# An antibody Fv against a secreted protein

The target was a secreted protein with this sequence: MKTHLAAAVGSAALTAGALLGAPAAGAQTAAYPTTPFDVTYGASYVRGTLTWYNRSVGVDATLRAVGCRRAWFGAYGASGNQLGAVSTSPKCDTTYKFKVPIPADAPGGAAYVIVCLDDGNANPLKCGRYNRP

The starting Fv, with its heavy chain (HC) and light chain (LC) each numbered sequentially, was: VH: EVQLQESGPSLVKPSQTLSLTCSVTGDSVTSRNWNWIRKFPGNKLEYMGYISYSGDTSYNPSLESRISITRDTSKNQYYLQLNSVTTEDTATYFCARIGYYTPSAYWGQGTTLTVSS VL: QAVVTQESALTTSPGETVTLTCRSSTGAVTEDHFTNWVQEKPDHLFTGLIGGFGKRIPGVPARFSGSLIGDKAALTITGAQTEDEAIYFCALLYETLLVFGGGTKLTVL

The predicted pose of the binder on its target:
Amino acid sequence: MKTHLAAAVGSAALTAGALLGAPAAGAQTAAYPTTPFDVTYGASYVRGTLTWYNRSVGVDATLRAVGCRRAWFGAYGASGNQLGAVSTSPKCDTTYKFKVPIPADAPGGAAYVIVCLDDGNANPLKCGRYNRP
Amino acid sequence: EVQLQESGPSLVKPSQTLSLTCSVTGDSVTSRNWNWIRKFPGNKLEYMGYISYSGDTSYNPSLESRISITRDTSKNQYYLQLNSVTTEDTATYFCARIGYYTPSAYWGQGTTLTVSS
Amino acid sequence: QAVVTQESALTTSPGETVTLTCRSSTGAVTEDHFTNWVQEKPDHLFTGLIGGFGKRIPGVPARFSGSLIGDKAALTITGAQTEDEAIYFCALLYETLLVFGGGTKLTVL
């Protein structure tokens, strides 16, 4: 599972602050944008934060499984082409915290992400769509 | 190539049990969810239920008191059993594998079953 | 139980663009419904066309596309061909239950 420090995504995006004038010492690197998500089906849910990197989408989330559930994530380009997908294994009657990247290796990265909460047999129960801000 | 083939009787009397077999080649019954679907006269399709890769089942609530889906992994087959049939169960029965996240759909050729006294 | 509604029949001509629709009695069709489109030709030959998120099943001709338009799911055939004459069913997923529409007979003249 990949761990990300949202406040200090140290991209070689390279501090724009190096380009600023008089108080260059105060320049700061902008954090990557984030989007909260919540997909709920009865007492089960997957909730967390998407972080929109240039070539991936970071997921930092909690899966609450009442019964057997899994979380599924798909990243898409602006034309609706799937760039990548990732899922948890099924979890049963538990709360599971996780961090995973969704691959999105295309120019401009993911335009949107679909998050689904599945049953224990990989059938979708509930989904949500989340656009890159 | 994934192929599905239905087999079973073409005629069953009311109140009897319908039993159909789906033979799968090119894939394993333990690798996917496997479905039963029927088409009534007049172009109405009804999803009946599935058996999962792990052997769990899910059924259309309208059929739940009468339906059973099972499998035999050694024969790579799965089965439909429908109890207490009536003439309203006359239909063409299909087995199918339907993928949601990686789109795929494989349908058998169907087998027509008539319920008549 | 939800009711899924399709046009009963549509007529088009070779080379034309035609769009078939799929409506849910429960409200707008969304990605949750995992709209599937299947084509039926004689005798009971079912061919999957579109799977979830409007994605074409591998091997299906590029003239077929799936989308959500307004509150409905749609199958668009861009440049219809005579072999596209068939009955087209949509199916919507409600939790673990697929519900089929009544089918649209497409005539290509």
């Amino acid at each position: 599972m990949k761990t990300h420090l949202a406040a200090a995504v140290g991209s070689a995006a390279l501090t724009a602050g190096a380009l600023l004038g008089a108080p260059a010492a105060g320049a700061q690197t902008a954090a990557y944008p984030t989007t909260p998500f919540d997909v709920t089906y009865g007492a089960s849910y997957v909730r967390g934060t998407l972080t929109w990197y240039n070539r991936s989408v970071g997921v930092d989330a909690t899966l609450r499984a009442v019964g057997c559930r899994r979380a599924w994530f798909g990243a898409y380009g602006a034309s609706g082409n799937q760039l990548g997908a990732v899922s948890t294994s099924p979890k049963c009657d538990t709360t599971y915290k996780f961090k995973v990247p969704i691959p999105a290796d295309a120019p401009g990265g993911a335009a949107y992400v679909i998050v689904c909460l599945d049953d224990g047999n990989a059938n979708p129960l509930k989904c949500g769509r989340y656009n890159r801000p | 190539e994934v192929q599905l083939q239905e087999s079973g009787p073409s005629l069953v009397k009311p109140s009897q049990t319908l039993s159909l077999t789906c033979s799968v080649t090119g894939d394993s019954v333990t690798s996917r969810n496997w479905n039963w679907i029927r088409k009534f006269p007049g172009n109405k399709l009804e999803y009946m239920g599935y058996i999962s890769y792990s052997g769990d089942t899910s059924y259309n609530p309208s059929l739940e008191s009468r339906i059973s889906i099972t499998r035999d992994t050694s024969k790579n087959q799965y089965y439909l059993q429908l109890n207490s049939v009536t003439t309203e169960d006359t239909a063409t029965y299909f087995c199918a594998r339907i993928g949601y996240y990686t789109p795929s759909a494989y349908w058998g050729q169907g087998t027509t079953l008539t319920v008549s006294s | 139980q939800a009711v899924v509604t399709q046009e009963s029949a549509l007529t088009t001509s070779p080379g034309e663009t035609v769009t078939l629709t799929c409506r849910s009695s429960t409200g707008a069709v969304t990605e949750d419904h995992f709209t599937n489109w299947v084509q039926e030709k004689p005798d009971h030959l079912f061919t999957g066309l579109i799977g979830g998120f409007g994605k074409r099943i591998p091997g299906v001709p590029a003239r077929f596309s799936g989308s959500l338009i307004g509150d409905k799911a749609a199958l668009t055939i861009t440049g219809a061909q005579t072999e596209d004459e068939a009955i087209y069913f949509c199916a919507l997923l409600y939790e673990t239950l697929l519900v089929f529409g009544g089918g649209t007979k497409l005539t290509v003249l």

All structures and binding effects described here were computed, not measured.

## CDR-L2

Variant LC G54L was predicted to be strongly affinity-enhancing and became the working design. Neither glycine nor leucine made a steady target contact here, but the pose shifted, with LC Glu31 leaving target Ile114 and LC Phe34 leaving target Cys116. The contacts did not explain the gain, though replacing a flexible glycine may have reshaped the loop.

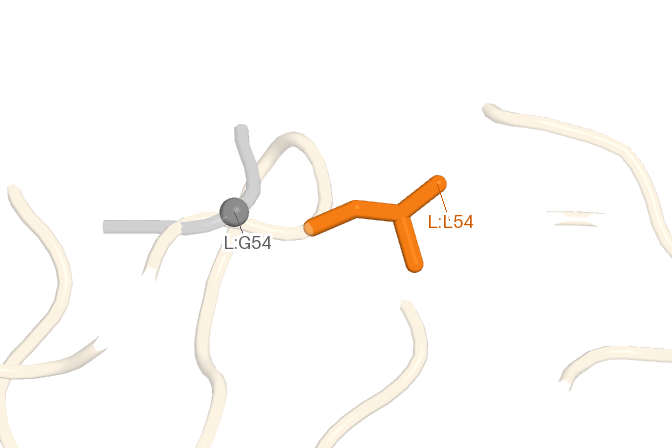
LC G54L, with no target residue near enough to draw; close-ups show the old side chain in gray, the new in orange and target residues in blue. Only one of the repeated predictions is pictured each time, with dashes for its possible hydrogen bonds; the text follows the consensus of the predictions, so the two can differ.

## CDR-H3 and CDR-H2

Upon HC Y101I, the complex was predicted to form far less readily. Tyr101 had lain against target Trp72, Cys116, Asp118, Ala122 and Pro124, hydrogen-bonding to Asp118 and, through its backbone, to Gln82. The isoleucine variant could not be placed reliably, so its contacts were unknown, but it lacked both the ring and the hydroxyl that suited this partly polar surface.

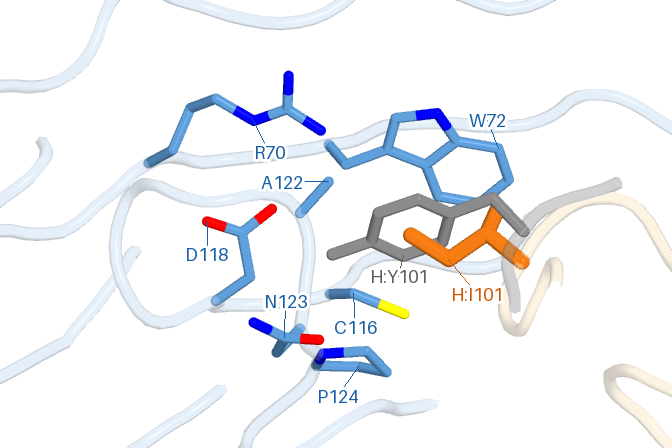
HC Y101I laid onto the earlier design's pose, with target Trp72, Cys116, Asp118 and Pro124 among the residues drawn.

The HC Y101V variant was also expected to bind far worse, and it too gave no dependable pose. Valine is shorter still, and probably could neither span the surface from target Trp72 to Pro124 nor replace the hydrogen bond to Asp118.

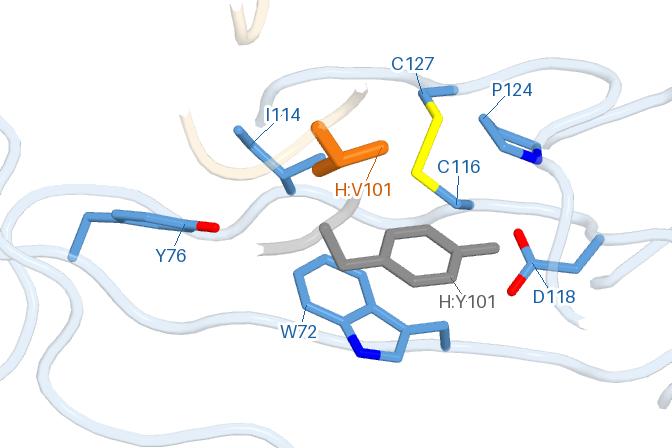
HC Y101V, shown with target residues including Trp72, Cys116, Asp118 and Pro124.

The computed effect of HC S52W was highly unfavorable for binding. Ser52, in CDR-H2, had sat against target Asn121 and hydrogen-bonded to it. With tryptophan the docking was uncertain; my reading is that an indole was too bulky for a place where a small hydroxyl had fitted.

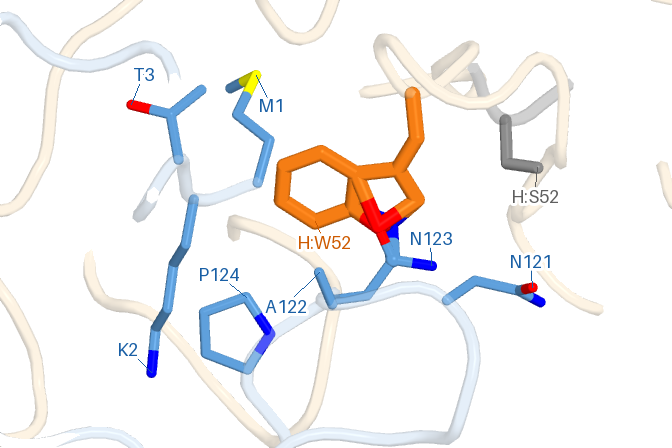
HC S52W, shown with target Asn121, Ala122, Asn123 and Pro124 among others.

## CDR-L3 and neighboring loops

In the predictions, LC L93K appeared to be neutral, and it was not kept. Lysine preserved the leucine's packing on target Pro124 and added hydrogen bonds to that residue's backbone and to Asn123. Meanwhile HC Tyr50 lost its own hydrogen bond and packing with Asn123, so the gains and losses may have cancelled.

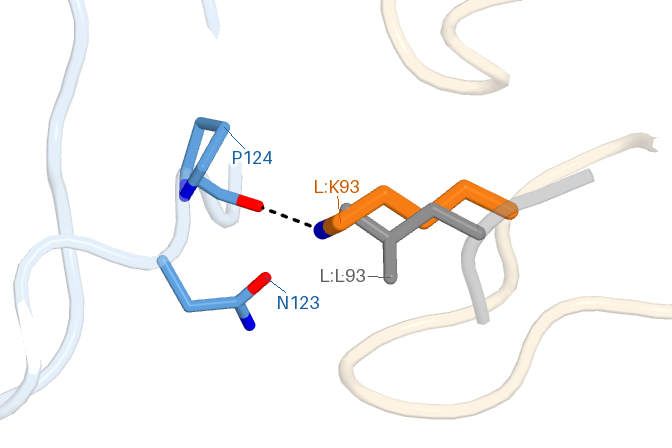
LC L93K beside target Asn123 and Pro124.

The variant combining HC Y100F with LC R56P/E95D was predicted to be strongly affinity-lowering. Phe100 still rested on target Pro124, and LC position 56 had no steady contact before or after. The shorter Asp95 kept the hydrogen bond to target Tyr41 but no longer packed against it, while LC Thr96 gained contact with target Asn123. These modest changes hardly accounted for the loss. Proline may have distorted CDR-L2, but no single substitution could be blamed.

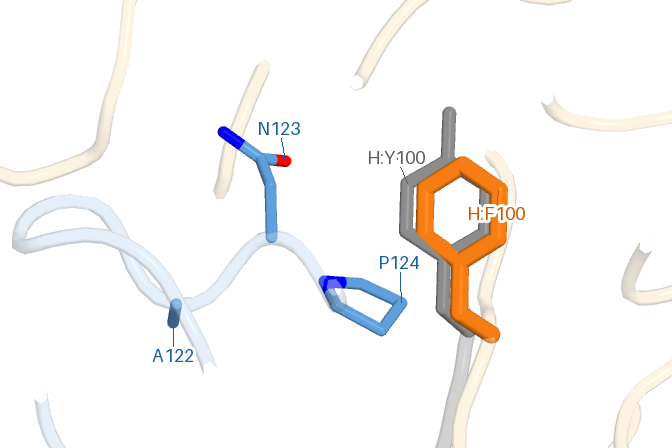
HC Y100F beside target Ala122, Asn123 and Pro124.

With LC T96S, the modelled complex formed more readily, and this became the working design. Threonine had only packed against target Asp119, whereas serine hydrogen-bonded to it and touched Asn123. Dropping the methyl group perhaps let the hydroxyl turn toward the carboxylate. The gain came even though HC Tyr50 stopped packing on target Asn123 and LC Glu95 lost its hydrogen bond to target Tyr41.

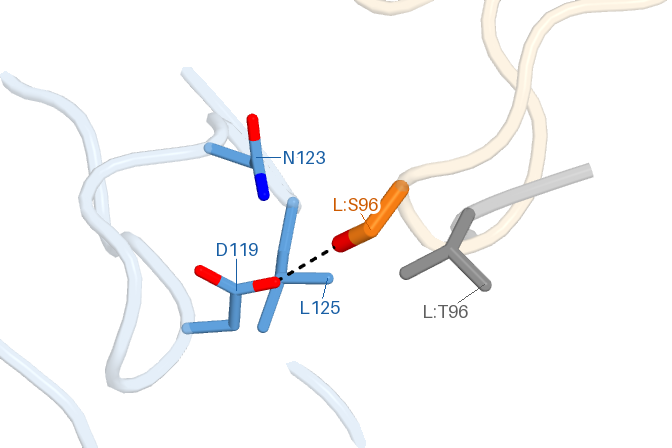
LC T96S with target Asp119, Asn123 and Leu125.

## CDR-L1 and CDR-L2

The LC F34L variant was expected to bind far worse. Phenylalanine had covered target Pro124 and Cys127, but leucine reached only Pro124, and HC Tyr50 lost a hydrogen bond to target Asn121. A salt bridge from LC Glu31 to target Arg129 and packing of LC Phe53 on target Cys116 appeared, evidently without compensating.

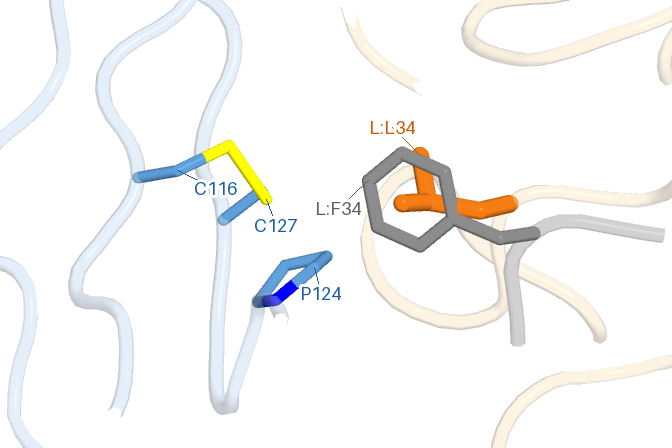
LC F34L with target Cys116, Pro124 and Cys127.

For LC F34L/K55Q, the computed effect was again very unfavorable. This time Leu34 touched both target Pro124 and Cys127, which suggested that the ring's flat shape mattered more than simply reaching Cys127. Gln55 gave up the lysine's packing and hydrogen bond at the backbone of target Gly80. HC Tyr101 gained target Ala122, but HC Tyr50 lost its bond to Asn121, and LC Ser96 let go of Asp119 and Asn123. F34L alone had already been enough for a large predicted loss.

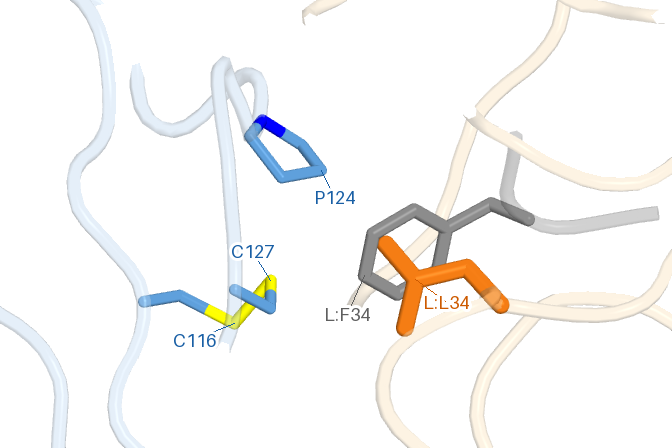
LC F34L in the double variant, with target Cys116, Pro124 and Cys127.

LC E31I/D32S/K55Q appeared to boost predicted binding and was carried forward. Glu31 had had no steady partner in the working design, whereas isoleucine settled against target Ile114, Cys127 and Gly128, a largely nonpolar patch. Ser32 forfeited the aspartate's salt bridge to target Lys126, yet still packed on that residue and hydrogen-bonded to the Cys127 backbone. Gln55 only grazed target Tyr76 and Gly80, and LC Phe53 gained packing on Cys116 and Cys127. The added hydrophobic contact was a plausible cause, although the three substitutions were not separated.

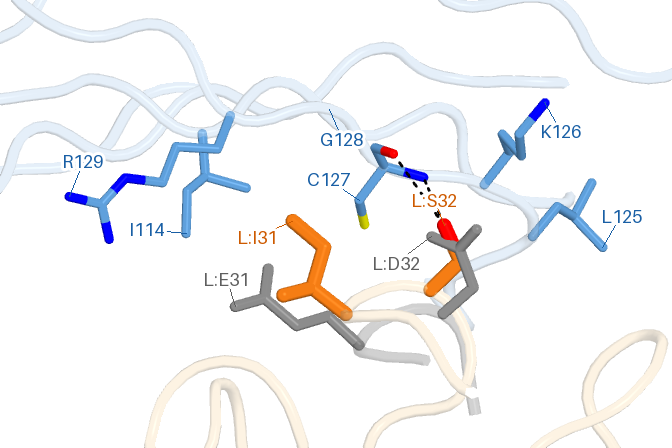
LC E31I/D32S with target Ile114 and the stretch from Leu125 to Arg129.

## The heavy-chain loops around target Asn121 and Pro124

Variant HC D56N/G99L was predicted to be affinity-enhancing and became the working design. Asp56 had only brushed target Asn121, while asparagine, which can donate as well as accept, hydrogen-bonded to it. HC Ser52 lost its own bond to Asn121, and LC Ser96 its packing on target Asn123. HC position 99 made no steady target contact as glycine or leucine, so any contribution was presumably through the shape of CDR-H3. The credit belonged to the pair.

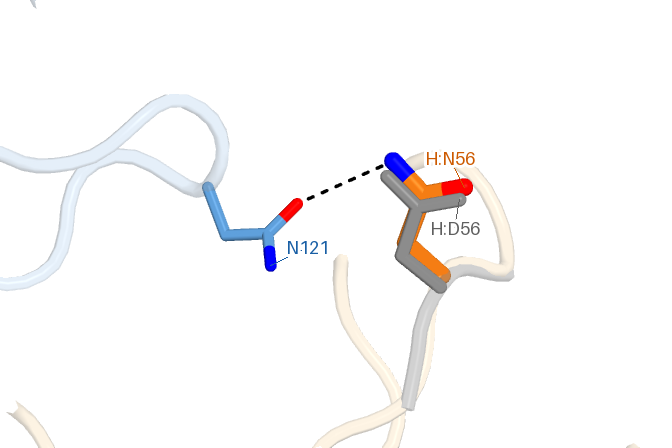
HC D56N beside target Asn121.

Upon HC Y101L, the complex was predicted to form much less readily. Leucine kept the packing on target Trp72 and Pro124 and the backbone hydrogen bond to Gln82, but lost Cys116 and all contact with Asp118. Hydrophobic bulk alone seemed a poor replacement for the tyrosine's reach and hydroxyl.

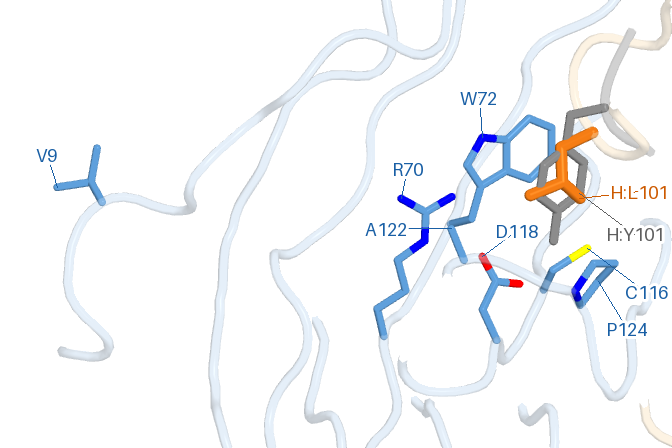
HC Y101L with target residues including Trp72, Cys116, Asp118 and Pro124.

The HC Y100P variant was expected to bind worse. Proline still touched target Pro124, but its neighbor HC Tyr101 stopped packing on target Asp118. HC Tyr50 traded target Asn121 for Asp119 and Asn123, and HC Ser52 regained its bond to Asn121. The constrained backbone may have nudged Tyr101 out of its best position.

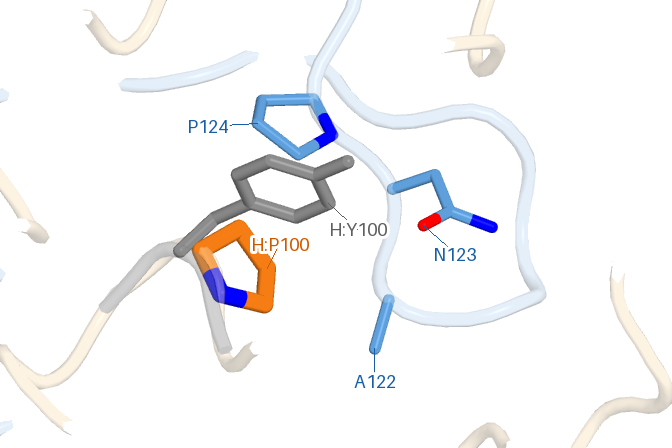
HC Y100P beside target Ala122, Asn123 and Pro124.

The computed effect of HC Y101P was strongly unfavorable. Proline made only a glancing contact with target Gln82, losing both of the tyrosine's hydrogen bonds and its packing on Trp72, Cys116, Asp118 and Pro124. Nearby residues rearranged, with HC Tyr100 reaching target Cys116 and LC Phe53 leaving target Tyr76, but nothing appeared to replace the missing ring.

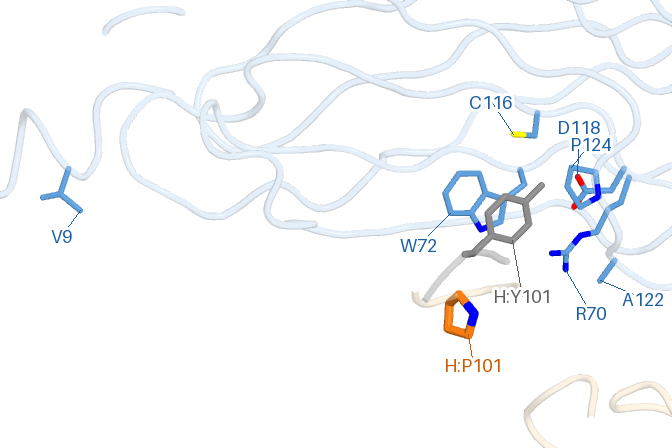
HC Y101P with target residues including Trp72, Cys116, Asp118 and Pro124.

## What the target wants from a binder

The best design carried HC D56N/G99L and LC E31I/D32S/G54L/K55Q/T96S. It was predicted to bind far better than the starting Fv, with a confidently modelled interface.

Its sequence was: VH: EVQLQESGPSLVKPSQTLSLTCSVTGDSVTSRNWNWIRKFPGNKLEYMGYISYSGNTSYNPSLESRISITRDTSKNQYYLQLNSVTTEDTATYFCARILYYTPSAYWGQGTTLTVSS VL: QAVVTQESALTTSPGETVTLTCRSSTGAVTISHFTNWVQEKPDHLFTGLIGGFLQRIPGVPARFSGSLIGDKAALTITGAQTEDEAIYFCALLYESLLVFGGGTKLTVL

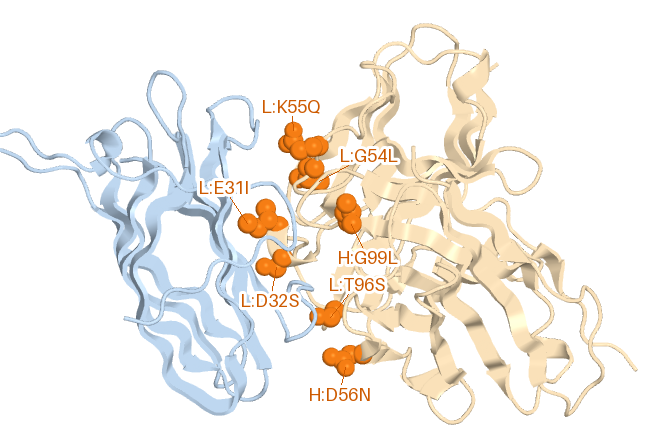
The whole final complex, with the target in pale blue, the binder in pale orange and side chains that differ from the start as orange spheres.

The predictions favored an aromatic center. HC Tyr101 covered target Trp72, Cys116 and Pro124 and hydrogen-bonded to Asp118, while LC Phe34 covered Pro124 and Cys127. HC Tyr100 and LC Leu93 also rested on Pro124, and LC Phe53 lay on target Trp72, Tyr76 and Ile114.

Along the target loop from Asp119 to Asn123, the models favored hydrogen-bonding side chains, mostly compact ones: LC Ser96 for Asp119, and HC Asn33, Tyr50 and Asn56 for the asparagines, with HC Ser52 close against Asn121. Near target Cys127, they favored hydrophobic LC Ile31 with small, polar Ser32, introduced together with Gln55, and the salt bridge to Lys126 was dispensable in that combination. Leucine at LC 54 gave a large predicted gain without any steady target contact.

The predictions argued against aliphatic residues at HC 101, leucine at LC 34, tryptophan at HC 52, proline at HC 100 or 101, and the combination of HC Y100F with LC R56P/E95D.